Supplementary Note: Successive mutations in a nanobody directed at a SUKH-3 domain protein

The target is a SUKH-3 domain containing protein from Streptomyces, and the binder is a nanobody.

Target sequence: MTSSPHRNKDEKAVSPQLTHEEIETRLRAAGWQPGRDAGAEAAELMRATTAGLAARGCSATPSPAAVAFLREFALLDLERPFGERTEHCVFAARFFSEGDAEAIKELSDDLRQPLFPVAFERIENGVVLIDPLDRFFYTHWSGPYYLGHGKYEVLSSLLTGAHEDAEEFFV
Starting nanobody sequence: QVQLVESGGGLVRTGGSLRLSCAASGSDVDDSLFKWYRQAPGLQREWIATIHSVRVRDYASSVEGRFTGSRENEETVYLYLNNLEPEDTAVYYCEVLSFPDRNYYWGQGTQVTVSS

Backbone model:
């Protein structure tokens, strides 16, 4: 009997975690409502994301998981405290450095899964990625991280800054 | 770099209307996200609206139905304030996120005062 890959180490989630109610409160403060659908704008964003990676020689196609996630959350800007500053996670990743593209390709190879960018963080400069298994990862200069499985886990991670090493998920 | 200038504030009676404008200049404003915030004395800044594109705009529940954002072009956004109430009295700030450089820029704000 196996637990999900993101929980194999001691069954502990990325800590601390927010409840669904706490997450939805923070989402509404950013303009989200139940049933939100960014529609055609999410589709245009996904095309821009693909083009931005292609400009760096990195191919990406949104999986059904990526499409569902971005239809709900595209273009939102989630804030969290970051010392004396405020971190922003913006669900609109369209421009990538060579370093971003290299990190995404390396992580995709290590996971043996395609990855699609769904957000970036302003201060930390990392890119949030989703795979077809609805697992979320984060590329950063200090290494790749795991952010959770499914929308509530990733949102809890992004709102708190919590994360785990991605190496636990390498194949 | 992006520079922002808000304008259009003023004194208005309850039930009145104003149009705020935010003019951005500098490199990389063509691909950006505009946000409106307000701050009443002694309170924290409150997010009001985000102008994603001509067609996609999100609003705080406190102003939904009364405030409407629009984007005239890549450099200029508006916030139409209708049915104003004394509780809407605040300094209103425009903030822009430039996607190419991933930086936020904001102006000095414009005062809106709603009298009873």
């Amino acid at each position: 009997m196996t637990s999900s890959p993101h929980r194999n180490k001691d069954e502990k989630a990325v800590s601390p975690q927010l409840t669904h109610e706490e997450i939805e409160t923070r989402l509404r403060a950013a303009g989200w409502q139940p049933g939100r659908d960014a529609g055609a704008e999410a589709a245009e964003l996904m095309r821009a994301t693909t083009a931005g990676l292609a400009a760096r020689g990195c191919s990406a196609t949104p999986s059904p998981a990526a499409v569902a996630f971005l239809r709900e959350f595209a273009l939102l800007d989630l804030e969290r405290p970051f010392g004396e500053r405020t971190e922003h996670c913006v669900f609109a990743a369209r421009f990538f450095s060579e370093g971003d593209a290299e990190a995404i390709k390396e992580l995709s190879d290590d996971l043996r899964q395609p990855l699609f960018p769904v957000a970036f963080e302003r201060i930390e400069n990392g890119v949030v990625l989703i795979d077809p298994l609805d697992r979320f990862f984060y590329t950063h200069w200090s290494g790749p991280y795991y952010l959770g499985h499914g929308k509530y886990e990733v949102l809890s991670s992004l709102l708190t800054g919590a994360h785990e090493d991605a190496e636990e998920f390498f194949v | 770099q992006v520079q922002l200038v808000e304008s259009g504030g003023g004194l208005v009676r309850t039930g009145g209307s104003l149009r705020l404008s935010c003019a951005a200049s500098g490199s990389d404003v063509d691909d950006s996200l505009f946000k409106w915030y307000r701050q009443a004395p002694g309170l924290q800044r409150e997010w009001i609206a985000t102008i994603h594109s001509v067609r996609v705009r999100d609003y705080a529940s406190s102003v939904e139905g009364r405030f409407t954002g629009s984007r005239e072009n890549e450099e200029t956004v508006y916030l139409y304030l209708n049915n104003l109430e004394p509780e809407d009295t605040a300094v209103y700030y425009c903030e822009v996120l430039s996607f190419p450089d991933r930086n936020y820029y904001w102006g000095q704000g414009t005062q809106v005062t709603v009298s009873s």

Both the structures and the outcomes below are computed, not measured: each change in binding is read from how a structure prediction model scores the interface of that variant. Residues are counted sequentially along each chain as shown.

Round 1. The mutations L33Y, in the nanobody's first binding loop (CDR1), and N103H, in its third (CDR3), are made together in the starting design. The pair is predicted to weaken binding greatly, so the starting design remains the current lead. In that lead, L33 only grazes target L75, while N103 hydrogen-bonds to target R122. With both mutations present, the model no longer settles on a way for the nanobody to dock. Tyrosine is much bulkier than leucine and may be hard to fit at position 33, but the pair cannot be separated.

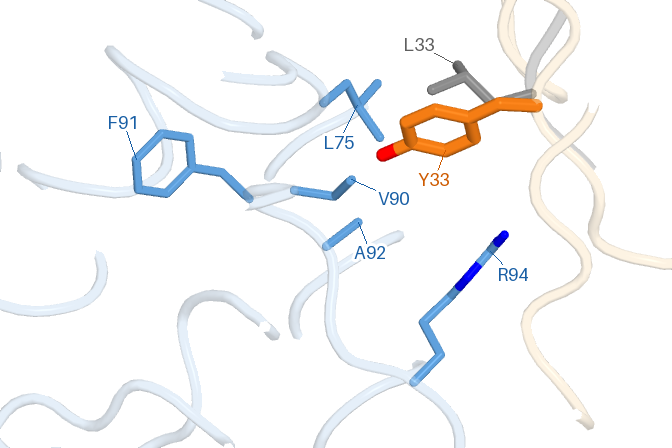
L33Y in close-up, with the old side chain in gray, the new one in orange, and target residues L75, V90, F91, A92 and R94 in blue. Here and below, any dashes link polar atoms that lie close in one sampled model; the text goes by what most predictions agree on, which may be fewer bonds.

Round 2. D31Y in CDR1 is combined with R102T in CDR3. A large predicted loss follows, and the current lead is unchanged. D31 forms a salt bridge with target R94 and lies against target F95. R102 pairs with target D100, hydrogen-bonds through its side chain to the backbone of F95, and rests on F120. Neither replacement carries a charge, so both salt bridges become impossible, which probably contributes to the loss of a dependable docked arrangement.

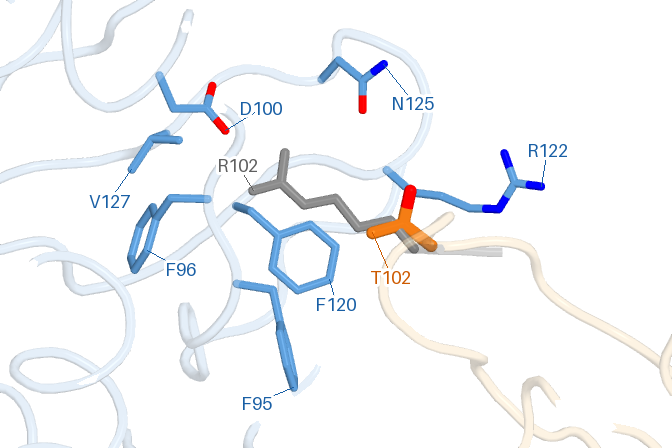
R102T laid onto the earlier design's pose, near target residues F95, F96, D100, F120, R122, N125 and V127.

Round 3. Three mutations enter at once: L33I in CDR1, D58L in the second binding loop (CDR2), and Y104S in CDR3. Predicted binding is essentially unchanged, and the lead is kept. I33 now sits against target V90. L58 gives up D58's salt bridge with target R36 and its packing on G31 for light touches on A30, R36, L75 and L76. S104 retains only a slight contact with H88, losing the hydrogen bond to D77 and the packing on R122. Elsewhere, the nanobody's D31 loses its salt bridge with R94, while its E95 gains a hydrogen bond to H88 but comes near the like-charged E79. These gains and losses may roughly offset one another.

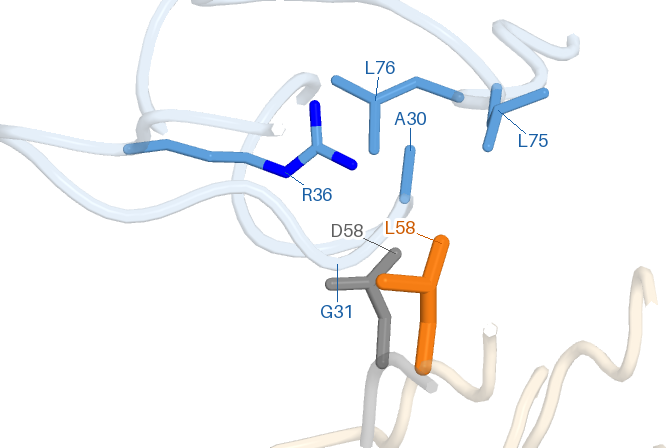
D58L in close-up, with target residues A30, G31, R36, L75 and L76.

Round 4. L33A and P100K, in CDR1 and CDR3, are expected to hurt binding badly as a pair; the current lead stands. L33 has only its light contact with target L75 to lose, and P100 packs on target F95. The variant gives no trustworthy docked structure, so the new contacts cannot be read. Alanine offers less greasy surface than leucine, a possible factor, though the lysine may matter as much or more.

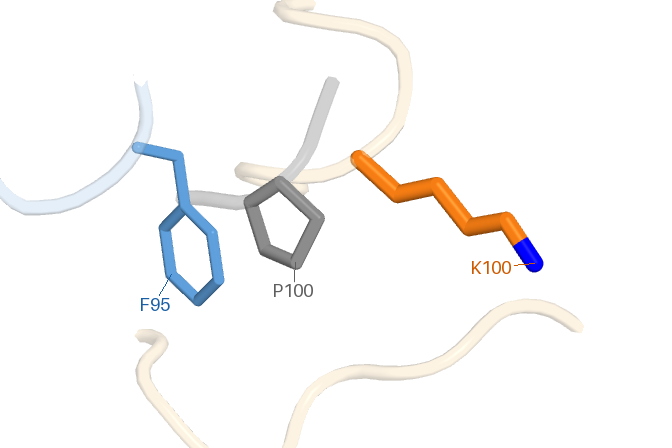
P100K laid onto the earlier design's pose, beside target residue F95.

Round 5. D31Q, H52D and Y104N place one mutation in each of the three binding loops. Together they are predicted to weaken binding severely, and the lead does not change. Before mutation, D31 pairs with target R94 and packs on F95, H52 packs on L75, and Y104 hydrogen-bonds to D77 while lying against H88 and R122. Afterwards the model finds no reliable placement. One plausible contributor is H52D, which sets a charged side chain where the histidine had packed on a greasy leucine.

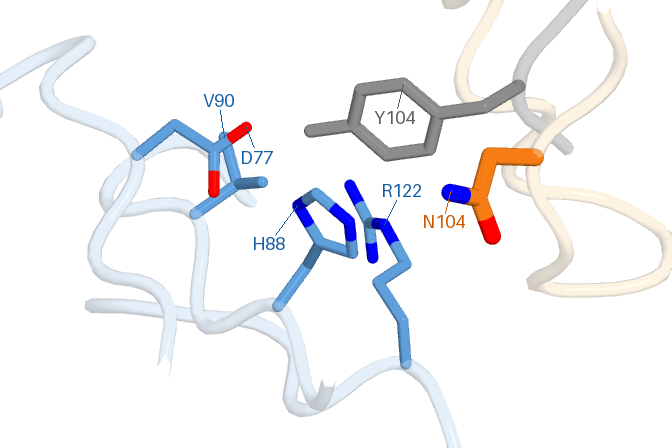
Y104N in close-up, with target residues D77, H88, V90 and R122.

Round 6. V29L in CDR1 accompanies R55T in CDR2. The result is a predicted loss, plain but not extreme, and the lead carries on as before. V29 has no steady contact with the target, whereas R55 forms a salt bridge with target E41. The docked position becomes uncertain in the variant. Threonine is uncharged and cannot replace that salt bridge, which is a likely part of the explanation.

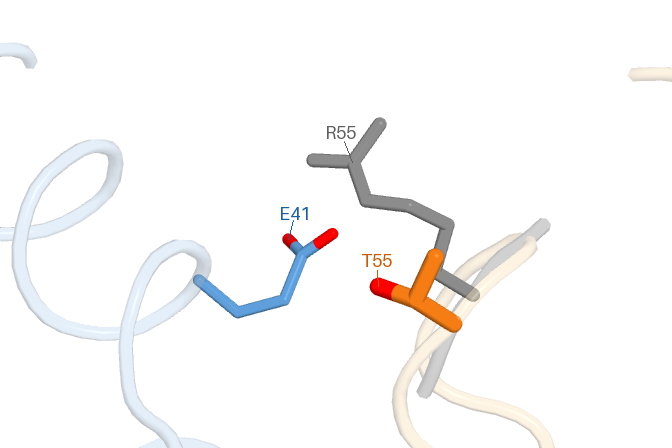
R55T in close-up, with target residue E41.

Round 7. V56I in CDR2 is paired with Y104K in CDR3. Binding is predicted to weaken greatly, leaving the current lead in place. V56 packs on target E41; Y104 hydrogen-bonds to target D77 and packs on H88 and R122. No dependable interface is predicted once both are changed. Isoleucine closely resembles valine, so suspicion falls more on the lysine, whose positive charge would probably be unwelcome beside R122.

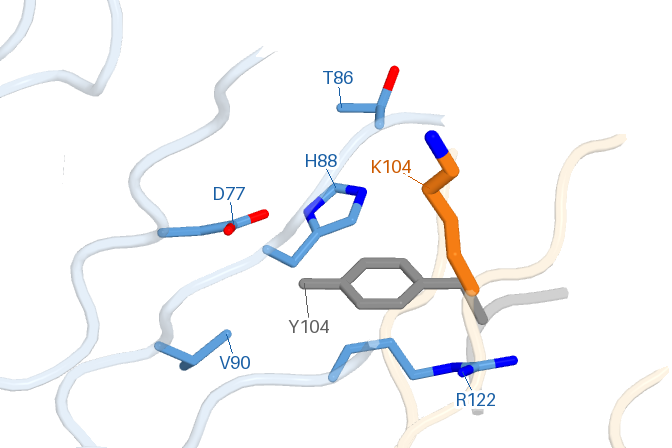
Y104K in close-up, with target residues D77, T86, H88, V90 and R122.

Round 8. S53W in CDR2 joins F99R and Y104K in CDR3. This trio is expected to hurt binding severely, and the lead persists. S53 makes only a faint contact with target E41, but F99 packs on A92, F95 and F120, and Y104 holds its contacts with D77, H88 and R122. The model cannot place the variant with confidence. Arginine at 99 puts a charge where an aromatic ring had met largely greasy neighbors, a poor exchange on general chemical grounds.

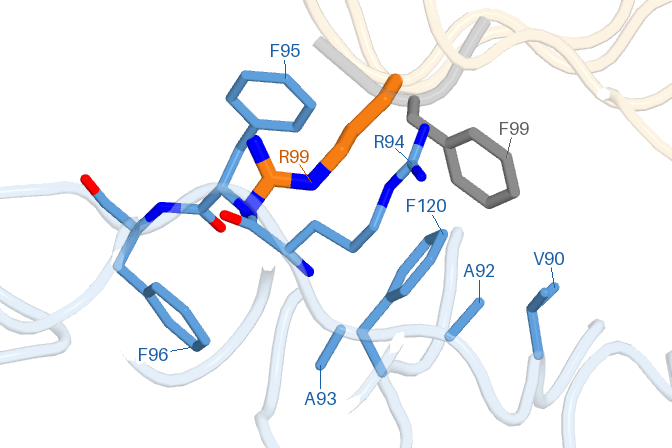
F99R laid onto the earlier design's pose, near target residues V90, A92, A93, R94, F95, F96 and F120.

Round 9. D31Y is combined with two aromatic replacements in CDR3, F99Y and P100W. A clear predicted loss results, and the current lead survives. All three original residues touch target F95; D31 also pairs with R94, and F99 also packs on A92 and F120. The predicted docking loses its certainty. Adding aromatic surface evidently does not suffice here, perhaps because tyrosine at 31 cannot supply the negative charge that faces R94.

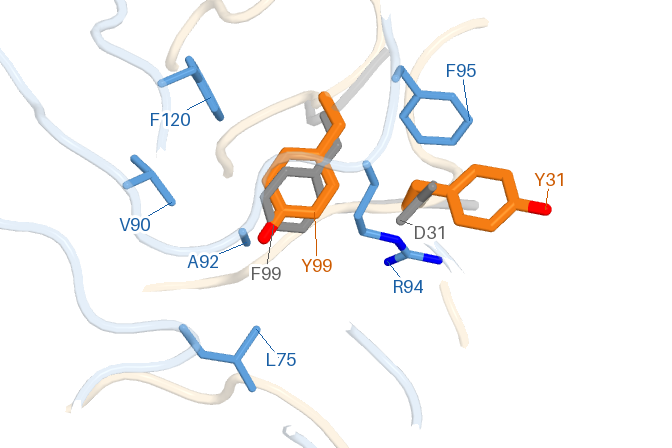
F99Y and D31Y in close-up, with target residues L75, V90, A92, R94, F95 and F120.

Round 10. D31A and K35R both fall in CDR1. They are predicted to weaken binding greatly as a pair, so the lead is retained. D31 forms its salt bridge with target R94, while K35 forms salt bridges with target D77 and E79. The variant has no settled pose. Arginine keeps the positive charge at 35, so simple loss of charge fits D31A better than K35R; a harmful effect of the larger arginine cannot be excluded.

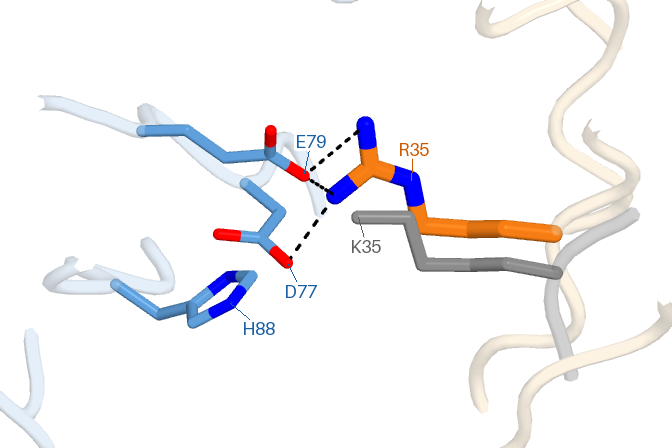
K35R in close-up, with target residues D77, E79 and H88.

Round 11. H52Y and V56L are neighboring changes in CDR2. They bring a large predicted gain, and the double mutant becomes the current lead. Y52 keeps the packing on target L75 and adds a hydrogen bond to R36. L56 still packs on E41 and now reaches A38. The nanobody's S53 also packs on E41 and its F99 on L75, although K35 loses its salt bridge with E79 and R102 the one with D100. The larger side chains probably cover more of the target surface, but the share owed to each is unknown.

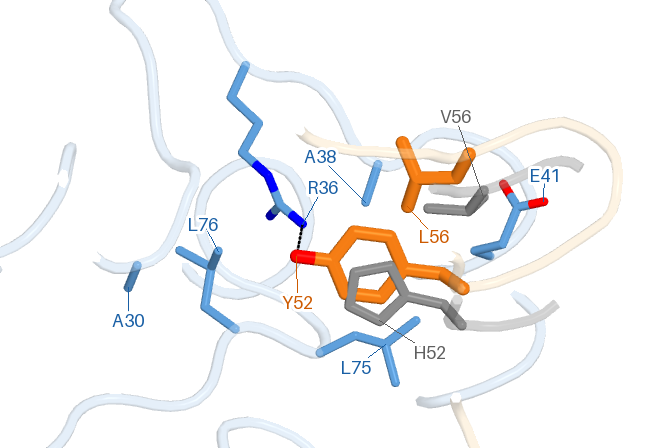
V56L and H52Y in close-up, with target residues A30, R36, A38, E41, L75 and L76.

Round 12. D31N in CDR1 and Y52Q in CDR2 are introduced into the new lead. Predicted binding falls steeply, and the lead from Round 11 holds. D31 pairs with target R94 and packs on F95; Y52 packs on L75 and hydrogen-bonds to R36. With the two changed, no credible docked arrangement emerges. Asparagine is close to aspartate in size but neutral, and glutamine lacks an aromatic ring, so either substitution could plausibly cost binding.

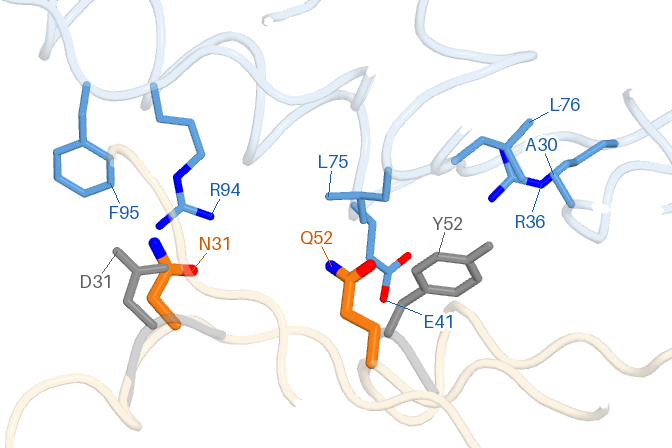
Y52Q and D31N laid onto the earlier design's pose, near target residues A30, R36, E41, L75, L76, R94 and F95.

Round 13. Y52V and L56Y in CDR2 are joined by R102I in CDR3. The combination is expected to hurt binding severely, and the lead stays put. Y52 and L56 make the contacts described in Round 11. R102 uses its side chain to hydrogen-bond to the backbone of target F95 and to N125, packs on F120, and bonds to R122 through its own backbone. The model loses its grip on the binding position. Isoleucine cannot form the arginine's side-chain hydrogen bonds, a probable but not isolated cause.

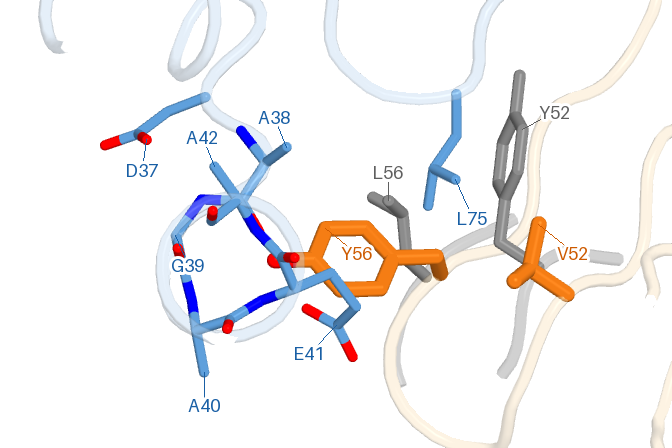
L56Y and Y52V laid onto the earlier design's pose, near target residues D37, A38, G39, A40, E41, A42 and L75.

Round 14. L33M in CDR1 is made with P100K and Y104F in CDR3. This combination is predicted to strengthen binding, and it becomes the current lead. M33 packs on target L75, which L33 merely brushed. K100 still rests on F95, as the proline did. F104 gives up the tyrosine's hydrogen bonds to D77 and H88 but keeps its packing on D77, H88 and R122. The nanobody's K35 and R102 regain salt bridges with E79 and D100, while its E64 loses a hydrogen bond to target Q33. The gain may owe something to M33's firmer greasy contact. P100K also appears in the poor pair of Round 4, so its effect seems to depend on its partners or the surrounding design.

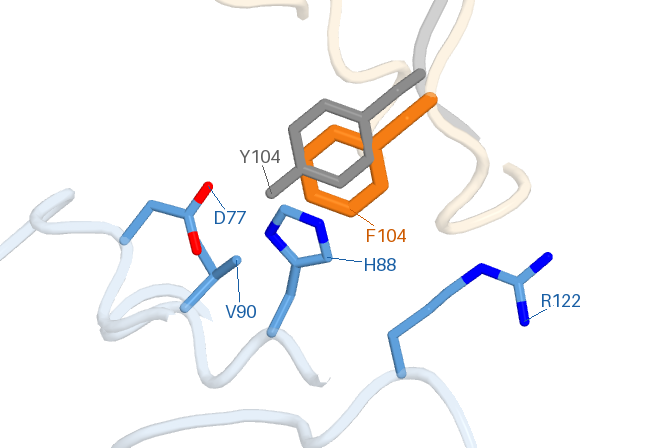
Y104F in close-up, with target residues D77, H88, V90 and R122.

Round 15. Y52I and F104N alter CDR2 and CDR3. No meaningful change is predicted, and the Round 14 design stays in the lead. I52 makes only light contact with target L75, A92 and R94, losing the tyrosine's hydrogen bond to R36. N104 hydrogen-bonds to R122 and packs on it, but leaves D77 and H88. The whole nanobody also shifts: M33 now meets V90 and R55 meets E44, while K35 and Y37 both lose their bonds to E79. With so much moving, the contacts do not clearly explain the even result.

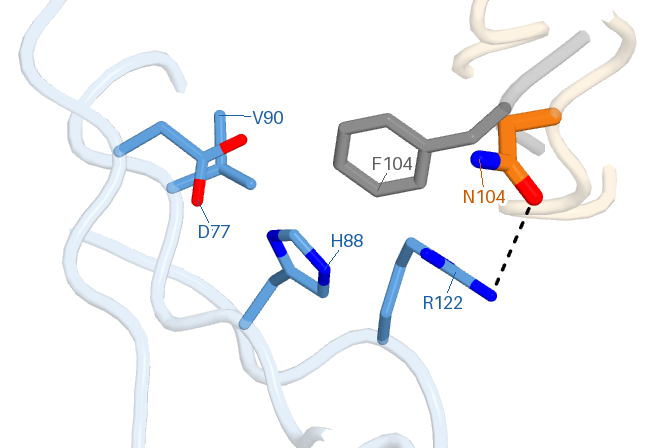
F104N in close-up, with target residues D77, H88, V90 and R122.

Round 16. V54K and D58F are both in CDR2. Together they give a predicted gain, and the double mutant takes over as the current lead. Position 54 has no steady target contact before or after. D58 packs on target G31 and pairs with R36; F58 drops that salt bridge, keeps G31 and adds packing on L76. Nearby, the nanobody's Y52 exchanges its hydrogen bond to R36 for one to R94 and also packs on E41, while L56 moves from A38 to L75. The broad aromatic ring at 58 probably suits the greasy surface near L76, though V54K is not excluded as a contributor.

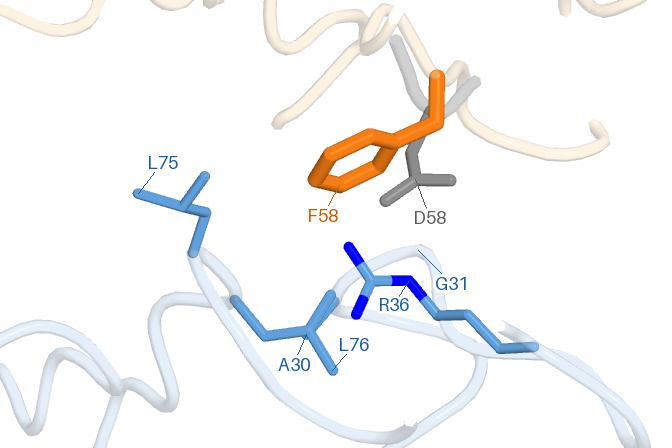
D58F in close-up, with target residues A30, G31, R36, L75 and L76.

Round 17. V29L in CDR1 is combined with S98N and D101S in CDR3. Predicted binding holds level, so the Round 16 design continues as the lead. None of the three positions has a steady contact with the target, either before or after mutation. Side chains away from the interface would be expected to have little direct influence on it.

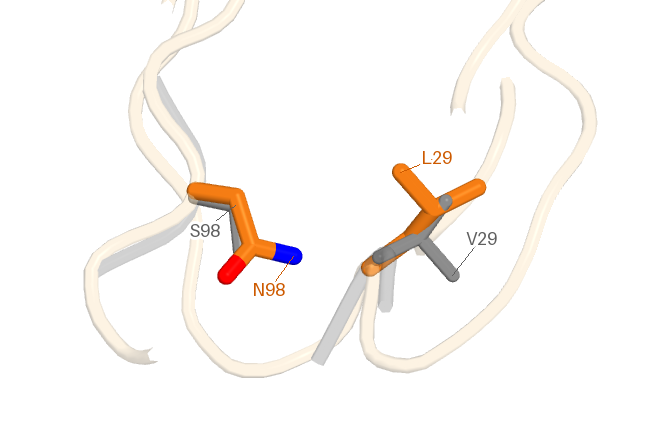
V29L and S98N in close-up, where no target residue is close enough to be drawn.

Round 18. F99P and R102G remove two large side chains from CDR3. A severe predicted loss follows, and the lead is not replaced. F99 packs on target L75, A92, R94 and F95. R102 pairs with D100, packs on F120, and hydrogen-bonds to the backbone of F95 through its side chain and to R122 through its backbone. The variant has no convincing docked form. Glycine has no side chain to make the arginine's contacts, and proline lacks the aromatic ring, so both changes may contribute.

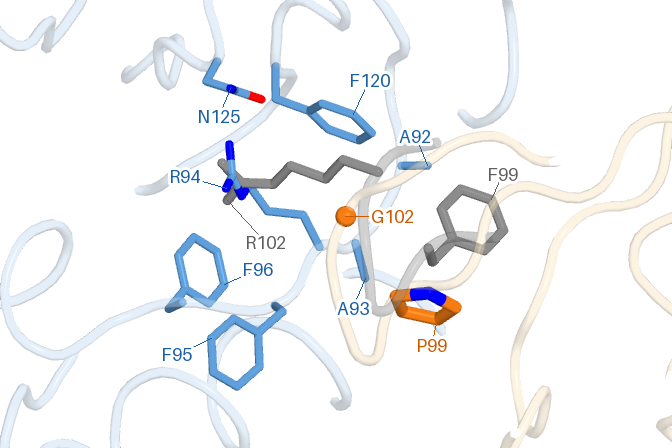
F99P and R102G in close-up, with target residues A92, A93, R94, F95, F96, F120 and N125.

The Round 16 design is the overall best, with a predicted gain over the starting design that is large. It carries L33M, H52Y, V54K, V56L, D58F, P100K and Y104F.

Final nanobody sequence: QVQLVESGGGLVRTGGSLRLSCAASGSDVDDSMFKWYRQAPGLQREWIATIYSKRLRFYASSVEGRFTGSRENEETVYLYLNNLEPEDTAVYYCEVLSFKDRNFYWGQGTQVTVSS

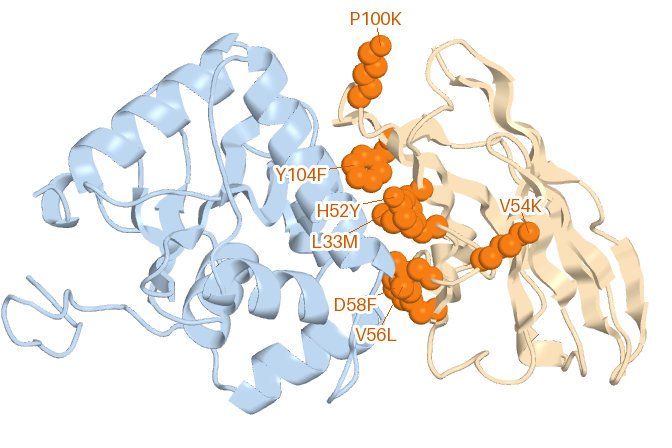
The whole final complex, with the target in pale blue, the nanobody in pale orange, and the side chains that differ from the start as orange spheres.

What this target wants from a binder, as far as the predictions show, is a greasy and aromatic surface framed by well-placed charges. Every round changes more than one residue, so these lessons remain provisional. In the nanobody, the predictions favor aspartate at 31, facing target R94, and arginine at 102, facing D100 and the F95 backbone; every round that replaces either with an uncharged residue loses, except that D31 itself is never tested alone. Lysine at 35, opposite D77 and E79, and arginine at 55, opposite E41, also look worth keeping, on thinner evidence.

Phenylalanine at 99 appears to be a central greasy contact: arginine, tyrosine and proline all occur in losing combinations. Around target L75 and L76, the best design uses methionine at 33, tyrosine at 52, leucine at 56 and phenylalanine at 58. Isoleucine is tolerated at 33 and at 52, and leucine at 58, in rounds with no net change. At 104, phenylalanine fits the best design, serine and asparagine give mixed or neutral results, and lysine appears only in poor combinations, so a positive charge near R122 is best avoided. Lysine at 100 is acceptable in the final setting but not dependable in every one. Positions 29, 98 and 101 make no steady contact and offer little obvious leverage.